# Nanobody mutations against a Streptomyces HEPN domain-containing protein

Target, a HEPN domain-containing protein from Streptomyces: MSELRRSRDRLAGQAQAAEQAGEIPTSGLLLFYAAECGLKAELLRSVLNRNDTAGLPSDLRSHDLRRLAKALNLQNPGPGPDPLRCRRHRGGTWIECRELHEAWRYGAELRADDQKAALEALKSLLNDARKVT

Starting nanobody (the binder), numbered sequentially: QVQLQESGGGLVQAGGSLRLSCAASGTISNILFTGWYRQAPGKEREFVATINSNGVLLYADSVKGRFTISRDNAKNTVYLQMNSLKPEDTAVYYCAVTLRTPGIKTYWGQGTQVTVSS

The predicted pose of the binder on its target:
């Protein structure tokens, strides 16, 4: 099992524990990184065909979960526009998907309903990445 | 069940161009990825370029800007246009198709030699 898959599983388990404890920003941060690790692991295995150990192409070396998912033929997780974004509690400014991990890391106050939807979208994406193999 | 036939390889001077073709035949359904990989003597086979069913293109950093992958779905054929060739591009180039099954199945062509002389 690759180091990325090991990290994916560790982070996902920690995210579950954090969610059960009501620590939503912590759970979101851990799920974001678990999904990133899972998507990158499957790209290395499935698209790059693990006969080489070369790292990801530079086009995929980002926190852009949407680009990673699209490269694996995965759809947007959920109906309507991008569910992987959250509004700030005050002012309602959107924090887009690629910046959510920083918002959670630095304690941004995000609307609870947006966070709930984002957590479910991240879990769905993580699960879909596991099914690629 | 899928057979792949590469063509278009050969000997070319540095700076030159070649166009590789990969024709697929057999049972062709549920394609996830089609792409090109290469193996130079004494090296592991490496990723060159892929195109997926959503039209997403990926290139190895060493070929980006010089190589272009394209697809003709009507002919079940994928192409690799290789421009500004360098001696380090010398390798056997393999076409591969990856299909979604309960797992993943990858079919490989026999390879075509590309030799870039300085």
């Amino acid at each position: 099992m690759s180091e990325l898959r090991r990290s994916r599983d560790r982070l996902a388990g920690q995210a579950q524990a954090a969610e059960q404890a009501g620590e939503i920003p912590t759970s979101g941060l851990l799920l974001f990184y678990a999904a990133e690790c899972g998507l990158k692991a499957e790209l290395l295995r499935s698209v790059l065909n693990r006969n080489d150990t070369a790292g990801l192409p530079s086009d995929l070396r980002s926190h852009d979960l949407r680009r990673l998912a699209k490269a694996l033929n995965l759809q947007n997780p959920g109906p309507g526009p991008d569910p992987l974004r959250c509004r700030r509690h005050r002012g309602g400014t959107w924090i887009e998907c690629r910046e959510l991990h920083e918002a959670w890391r630095y304690g941004a106050e995000l609307r609870a309903d947006d966070q709930k939807a984002a957590l479910e979208a991240l879990k769905s994406l993580l699960n879909d990445a596991r099914k690629v193999t | 069940q899928v057979q792949l036939q590469e063509s278009g390889g050969g000997l070319v001077q540095a700076g030159g161009s070649l166009r590789l073709s990969c024709a697929a035949s057999g049972t062709i359904s549920n394609i996830l990825f089609t792409g090109w990989y290469r193996q130079a003597p004494g090296k592991e086979r490496e990723f060159v370029a892929t195109i997926n069913s959503n039209g997403v293109l990926l290139y190895a950093d060493s070929v980006k800007g010089r190589f272009t992958i394209s697809r003709d779905n009507a002919k079940n054929t994928v192409y690799l246009q290789m421009n500004s060739l360098k001696p380090e591009d010398t390798a056997v180039y393999y076409c591969a198709v990856t299909l979604r099954t309960p797992g993943i199945k990858t079919y490989w062509g026999q390879g075509t030699q590309v030799t870039v002389s300085s």

All structures and outcomes here reflect a model's prediction of the interface, and none was measured in a laboratory.

## CDR1 and CDR2 near target Val47 and Leu72

In trial 1, F33T/L58Y produced far looser predicted binding than the starting design, which remained the incumbent. Binder Phe33 had rested against target Val47 and Leu72, and binder Leu58 against target Leu60. The variant could not be placed reliably on the target. Shrinking one hydrophobic side chain and adding a hydroxyl at the other may both have been costly, but the effects could not be separated.

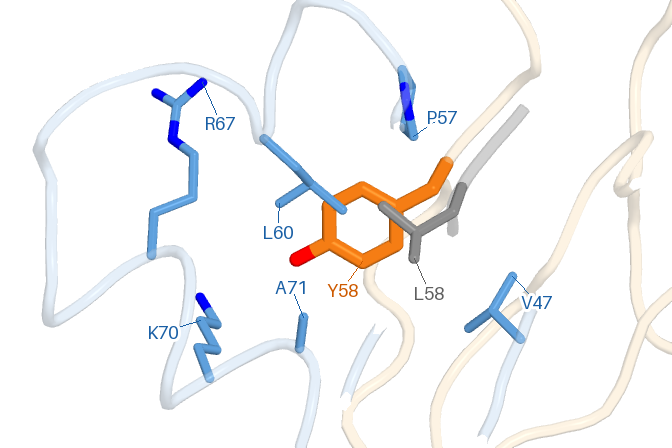
L58Y near target Val47, Leu60, Arg67 and Ala71, with the old side chain gray, the new one orange and target residues blue. The close-ups each come from a single predicted structure, whose polar contacts are dashed; the text follows the consensus of the predictions, so the two can differ.

The L32F variant of trial 2 was predicted to bind better and became the incumbent. Binder Leu32 had made a backbone hydrogen bond to target Asn73, whereas Phe32 packed against target Leu72, Asn73 and Val132. Binder Asn52 stopped packing on target Asn73. The broader ring probably helped by covering nonpolar surface that leucine had left unused.

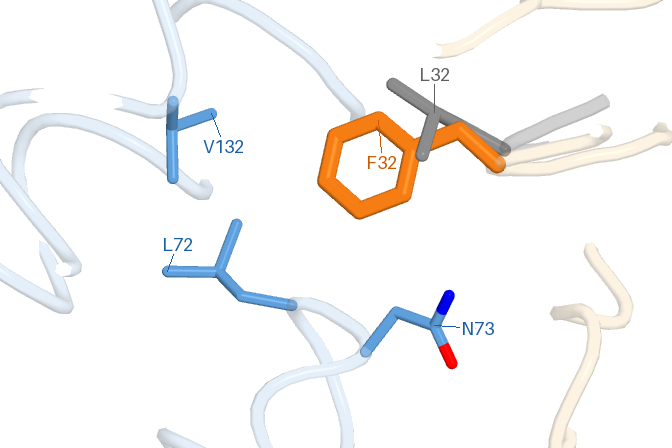
L32F beside target Leu72, Asn73 and Val132.

## CDR2 and CDR3 near target Ala71 and the C terminus

Trial 3 assessed N52S/I104L, and the predicted effect was detrimental. Binder Asn52 had hydrogen-bonded to the backbone of target Lys70, while Ser52 only grazed target Ala71, and binder Asn54 took up the Lys70 bond. At binder position 104, a glancing contact with target Val132 gave way to packing on target Ser46 and Thr133. Binder Phe47 also gained target Val47 and Pro57. These contacts did not explain the decline.

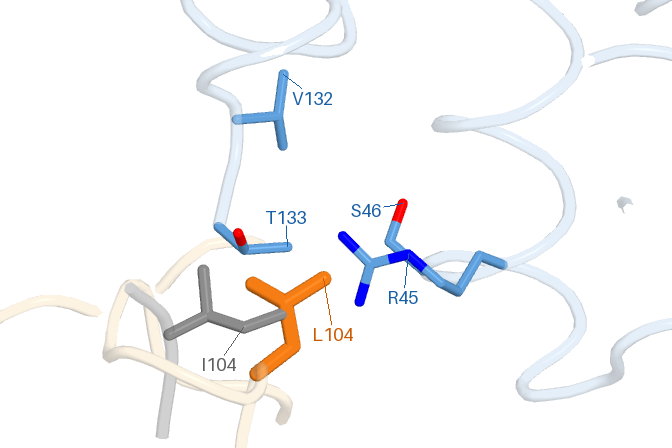
I104L among target Arg45, Ser46, Val132 and Thr133.

Predicted affinity for N52Q/I104F, in trial 4, fell far below that of the incumbent. No dependable complex emerged. Binder Asn52 had bonded to the target Lys70 backbone, and binder Ile104 had lain just within reach of target Val132. Both replacements were larger, so crowding at either site was a possible cause.

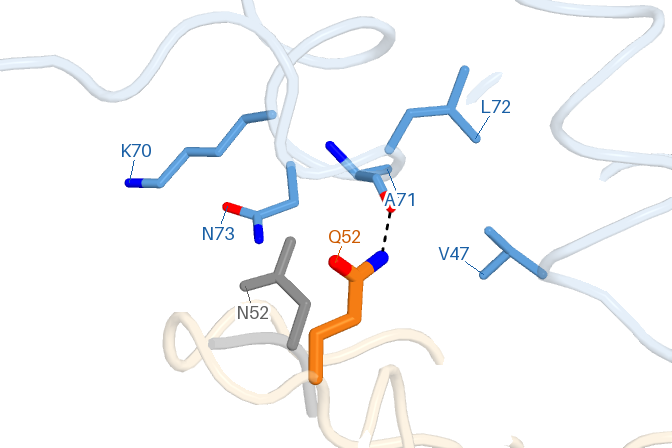
N52Q near target Lys70, Ala71, Leu72 and Asn73.

In trial 5, N52S/L58F produced tighter predicted binding than the incumbent, and both mutations were carried forward. Binder Leu58 had contacted target Leu60 and Ala71, and Phe58 extended this to target Leu43, Asp59 and Arg67. Binder Ser52 packed on target Ala71, with the bond to the target Lys70 backbone again passing to binder Asn54. Binder Phe33 gained target Leu43, and binder Phe47 gained target Val47.

A ring plausibly suited a patch formed by leucines, an alanine and the aliphatic stem of an arginine. Since N52S had also appeared in the weaker variant of trial 3, Phe58 was the likelier contributor, although neither mutation was tested alone.

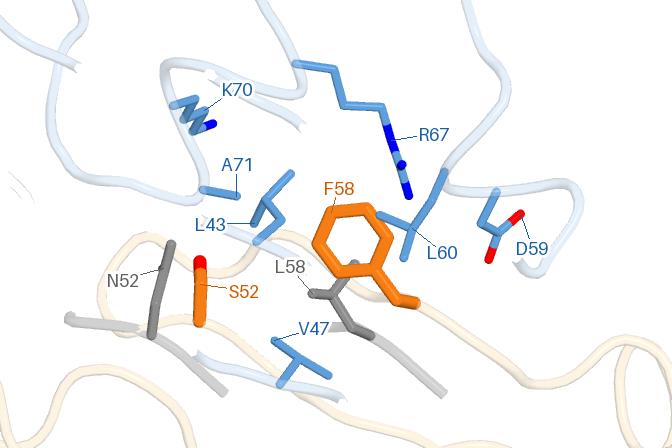
L58F and N52S near target Leu43, Leu60, Arg67, Lys70 and Ala71.

## CDR2 along the target helix from Arg67 to Ala71

The V56Y variant of trial 6 was predicted to bind far worse and was dropped. Binder Val56 had nestled against target Arg67, Lys70 and Ala71, and with tyrosine there the model found no convincing binding mode. This single mutation suggested that the space beside the helix suited a compact side chain and could not take a long aromatic one.

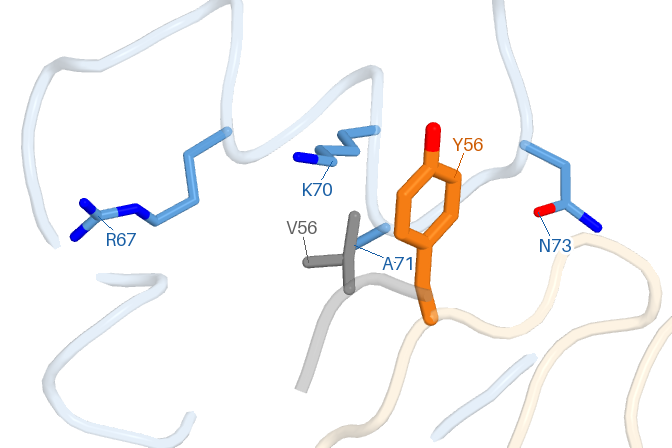
V56Y beside target Arg67, Lys70, Ala71 and Asn73.

Trial 7 tested S53N/F58Y, which was modelled as strongly detrimental. Binder Ser53 had hydrogen-bonded to target Asn73, and binder Phe58 had covered the patch around target Leu43 and Leu60. The variant's placement was too uncertain to yield contacts. As in trial 1, Tyr58 may have pushed a hydroxyl into nonpolar surroundings, but each time it had a companion mutation.

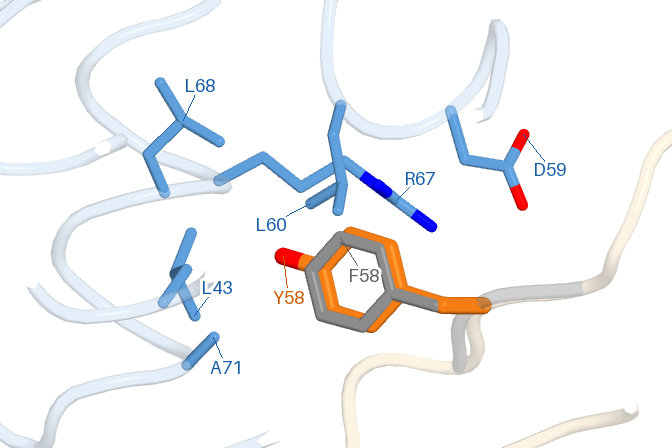
F58Y near target Leu43, Leu60, Arg67 and Ala71, with the variant laid onto the earlier design's pose.

## The target surface around Leu43, Val47 and Leu60

For F33N/N54S, in trial 8, expected affinity declined steeply from the incumbent. Binder Phe33 had spanned target Leu43, Ser46, Val47, Ala71 and Leu72. Asn33 reached only Val47, packing on it and hydrogen-bonding to its backbone. Binder Ser54 kept the interactions of Asn54 with target Lys70 but lost the hydrogen bond to target Asn73.

Elsewhere, binder Phe32 lost target Val132, among other losses, while binder Tyr37 gained target Leu48 and Asn49. The new contacts apparently could not replace the missing ring and hydrogen bond.

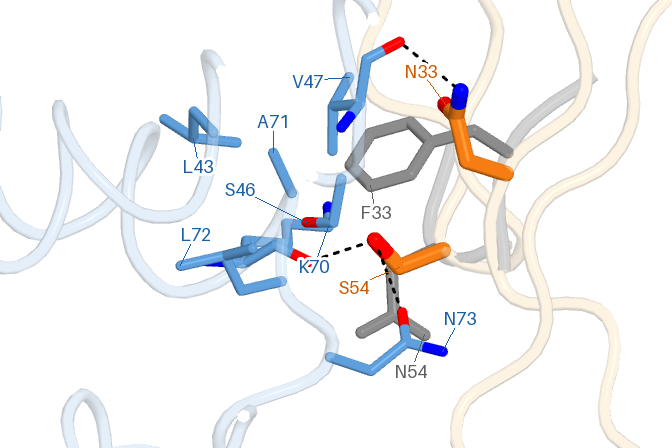
F33N and N54S near target Leu43, Val47, Lys70, Leu72 and Asn73.

In trial 9, F33A/L57R gave looser predicted binding than the incumbent. Of the target residues covered by binder Phe33, Ala33 retained only Val47. Binder Arg57 preserved the backbone hydrogen bond that Leu57 had made to target Arg67. Binder Tyr37 and Thr50 gained hydrogen bonds to the target backbone, while binder Phe47 and Ile104 lost packing. Loss of the ring was the more evident explanation, though an effect of the added charge could not be excluded.

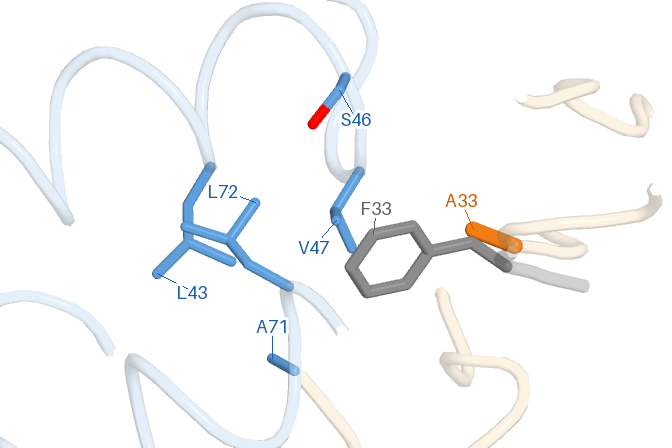
F33A facing target Leu43, Ser46, Val47, Ala71 and Leu72.

The S52N/I104L variant of trial 10 was computed to bind far worse and was discarded. Binder Asn52 kept the packing of Ser52 on target Ala71 and added hydrogen bonds to the backbone of target Lys70 and Ala71. At binder position 104, packing moved from target Thr133 to Arg45 and Ser46. Meanwhile, binder Phe33 lost target Leu43, Ala71 and Leu72, which may have outweighed the new bonds. Leu104 had now appeared in two weaker variants, without being isolated in either.

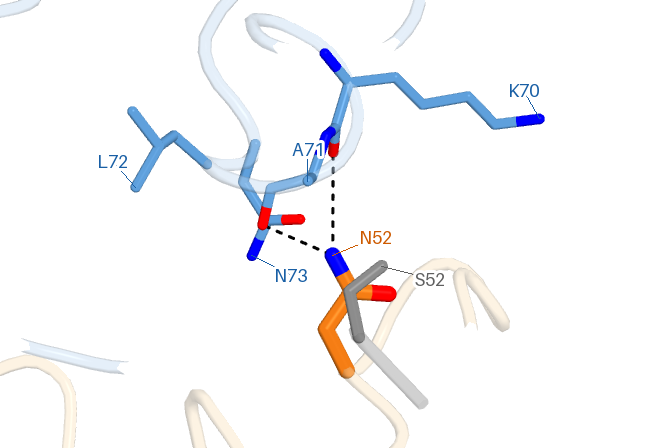
S52N beside target Lys70, Ala71, Leu72 and Asn73.

Trial 11 examined F33Q/F58K, and the predicted effect was severely detrimental. Binder Phe33 and Phe58 had both packed on target Leu43 and Ala71 and on the surface to either side. With flexible polar side chains in their place, no credible pose was obtained. Hydrophobic cover was presumably lost, and binder Lys58 may also have been repelled by target Arg67.

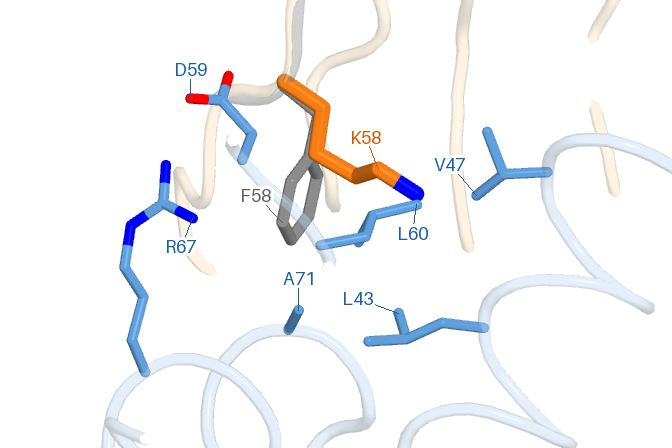
F58K near target Leu43, Asp59, Leu60 and Arg67, with the variant laid onto the earlier design's pose.

Modelled affinity for L57V/F58W, in trial 12, declined from the incumbent. Binder Val57 kept the backbone bond to target Arg67, and binder Trp58 touched the same target residues as Phe58, namely Leu43, Asp59, Leu60, Arg67 and Ala71. The contacts therefore offered no explanation, although the larger ring evidently reached no additional partner.

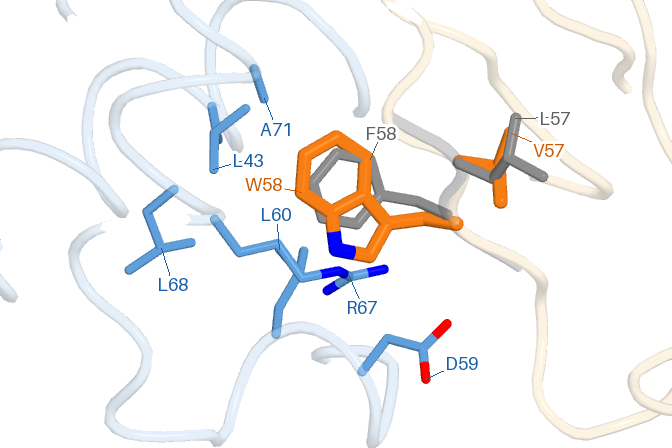
F58W and L57V near target Leu43, Asp59, Leu60, Arg67 and Ala71.

In trial 13, F32Y/F33L led to much looser predicted binding than the incumbent. Binder Tyr32 hydrogen-bonded to target Ser46 and kept target Leu72, but lost the packing of Phe32 on target Asn73 and Val132. Binder Leu33 touched only target Ser46, giving up the hydrophobic partners of Phe33. Binder Thr98 lost its bond to the target Ser46 backbone, while binder Ile104 gained target Val132. Hydrophobic character alone seemed insufficient at position 33, though Tyr32 may have shared responsibility.

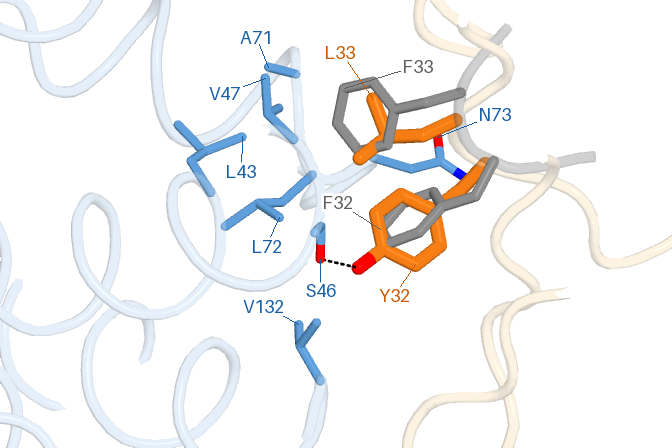
F32Y and F33L among target Ser46, Val47, Leu72, Asn73 and Val132.

## Binder positions near target Arg67 and Ser46

The L57I/T98I variant of trial 14 was predicted to bind better and replaced the incumbent. Binder Ile57 retained the backbone bond to target Arg67. Binder Thr98 had hydrogen-bonded to the target Ser46 backbone, whereas Ile98 only brushed target Ser46 and Val47. Binder Lys64 gained packing on target Asp59, but hydrogen bonds from binder Ser53 to target Asn73 and from binder Arg100 to the target Leu72 backbone disappeared. The contacts did not readily account for the gain, and neither mutation could be credited alone.

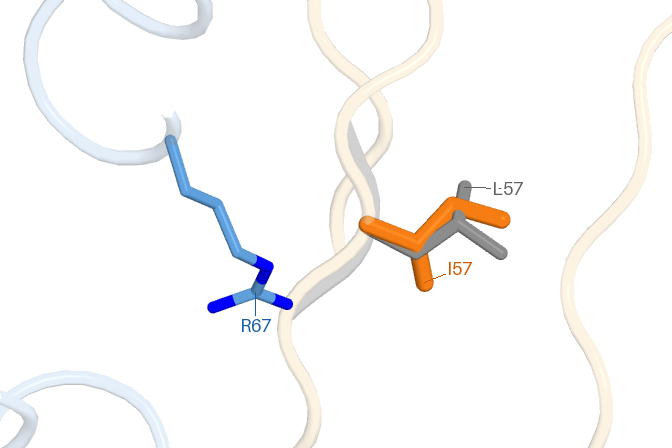
L57I beside target Arg67.

Trial 15 assessed V56Q/I57W, with a strongly detrimental predicted effect. Binder Val56 had packed on target Arg67, Lys70 and Ala71, and binder Ile57 had bonded through its backbone to Arg67. The variant had no trustworthy placement. Poor tolerance of a longer side chain at position 56 would agree with trial 6, but the bulk of Trp57 could also have contributed.

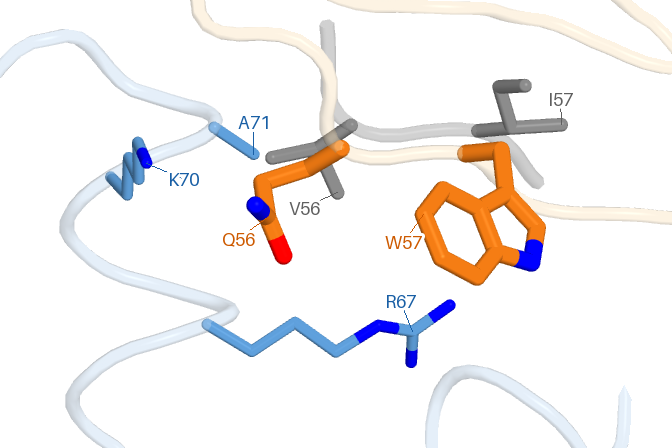
V56Q and I57W near target Arg67, Lys70 and Ala71.

## The assembled interface

The best design overall came from trial 14 and carried L32F/N52S/L57I/L58F/T98I. It had a confidently modelled interface and was predicted to bind far better than the starting nanobody.

Final sequence: QVQLQESGGGLVQAGGSLRLSCAASGTISNIFFTGWYRQAPGKEREFVATISSNGVIFYADSVKGRFTISRDNAKNTVYLQMNSLKPEDTAVYYCAVILRTPGIKTYWGQGTQVTVSS

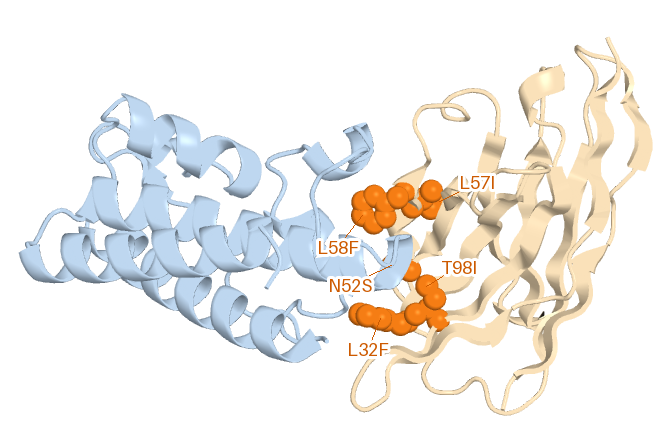
The whole final complex, with the target pale blue, the binder pale orange and side chains that differ from the start as orange spheres.

The predictions favored phenylalanine at binder positions 32, 33 and 58. Phe32 covered target Leu72 and Val132, Phe33 spanned the surface from target Leu43 and Val47 to Ala71 and Leu72, and Phe58 lay on target Leu43, Leu60, Arg67 and Ala71. Beside the target's Arg67 to Ala71 helix, they favored a compact hydrophobic Val56 and, less certainly, a small Ser52. Isoleucines at binder positions 57 and 98 were supported only as a pair.

Polar contacts bordered this core. Binder Asn54 bonded to target Asn73 and the Lys70 backbone, binder Tyr37 to the target Val47 backbone, binder Asp61 to target Ser58 and binder Arg100 to the target Lys131 backbone. Binder Lys64 formed a salt bridge with target Asp59. Of these binder residues, only Asn54 was mutated, so their individual importance remained open.

The predictions disfavored variants with smaller or polar side chains at binder position 33, tyrosine, lysine or tryptophan at 58, longer side chains at 56, and leucine or phenylalanine at 104. Apart from V56Y, these cautions rested on paired mutations. Overall, the model favored well-fitted nonpolar packing on this target, and new hydrogen bonds did not rescue variants that gave it up.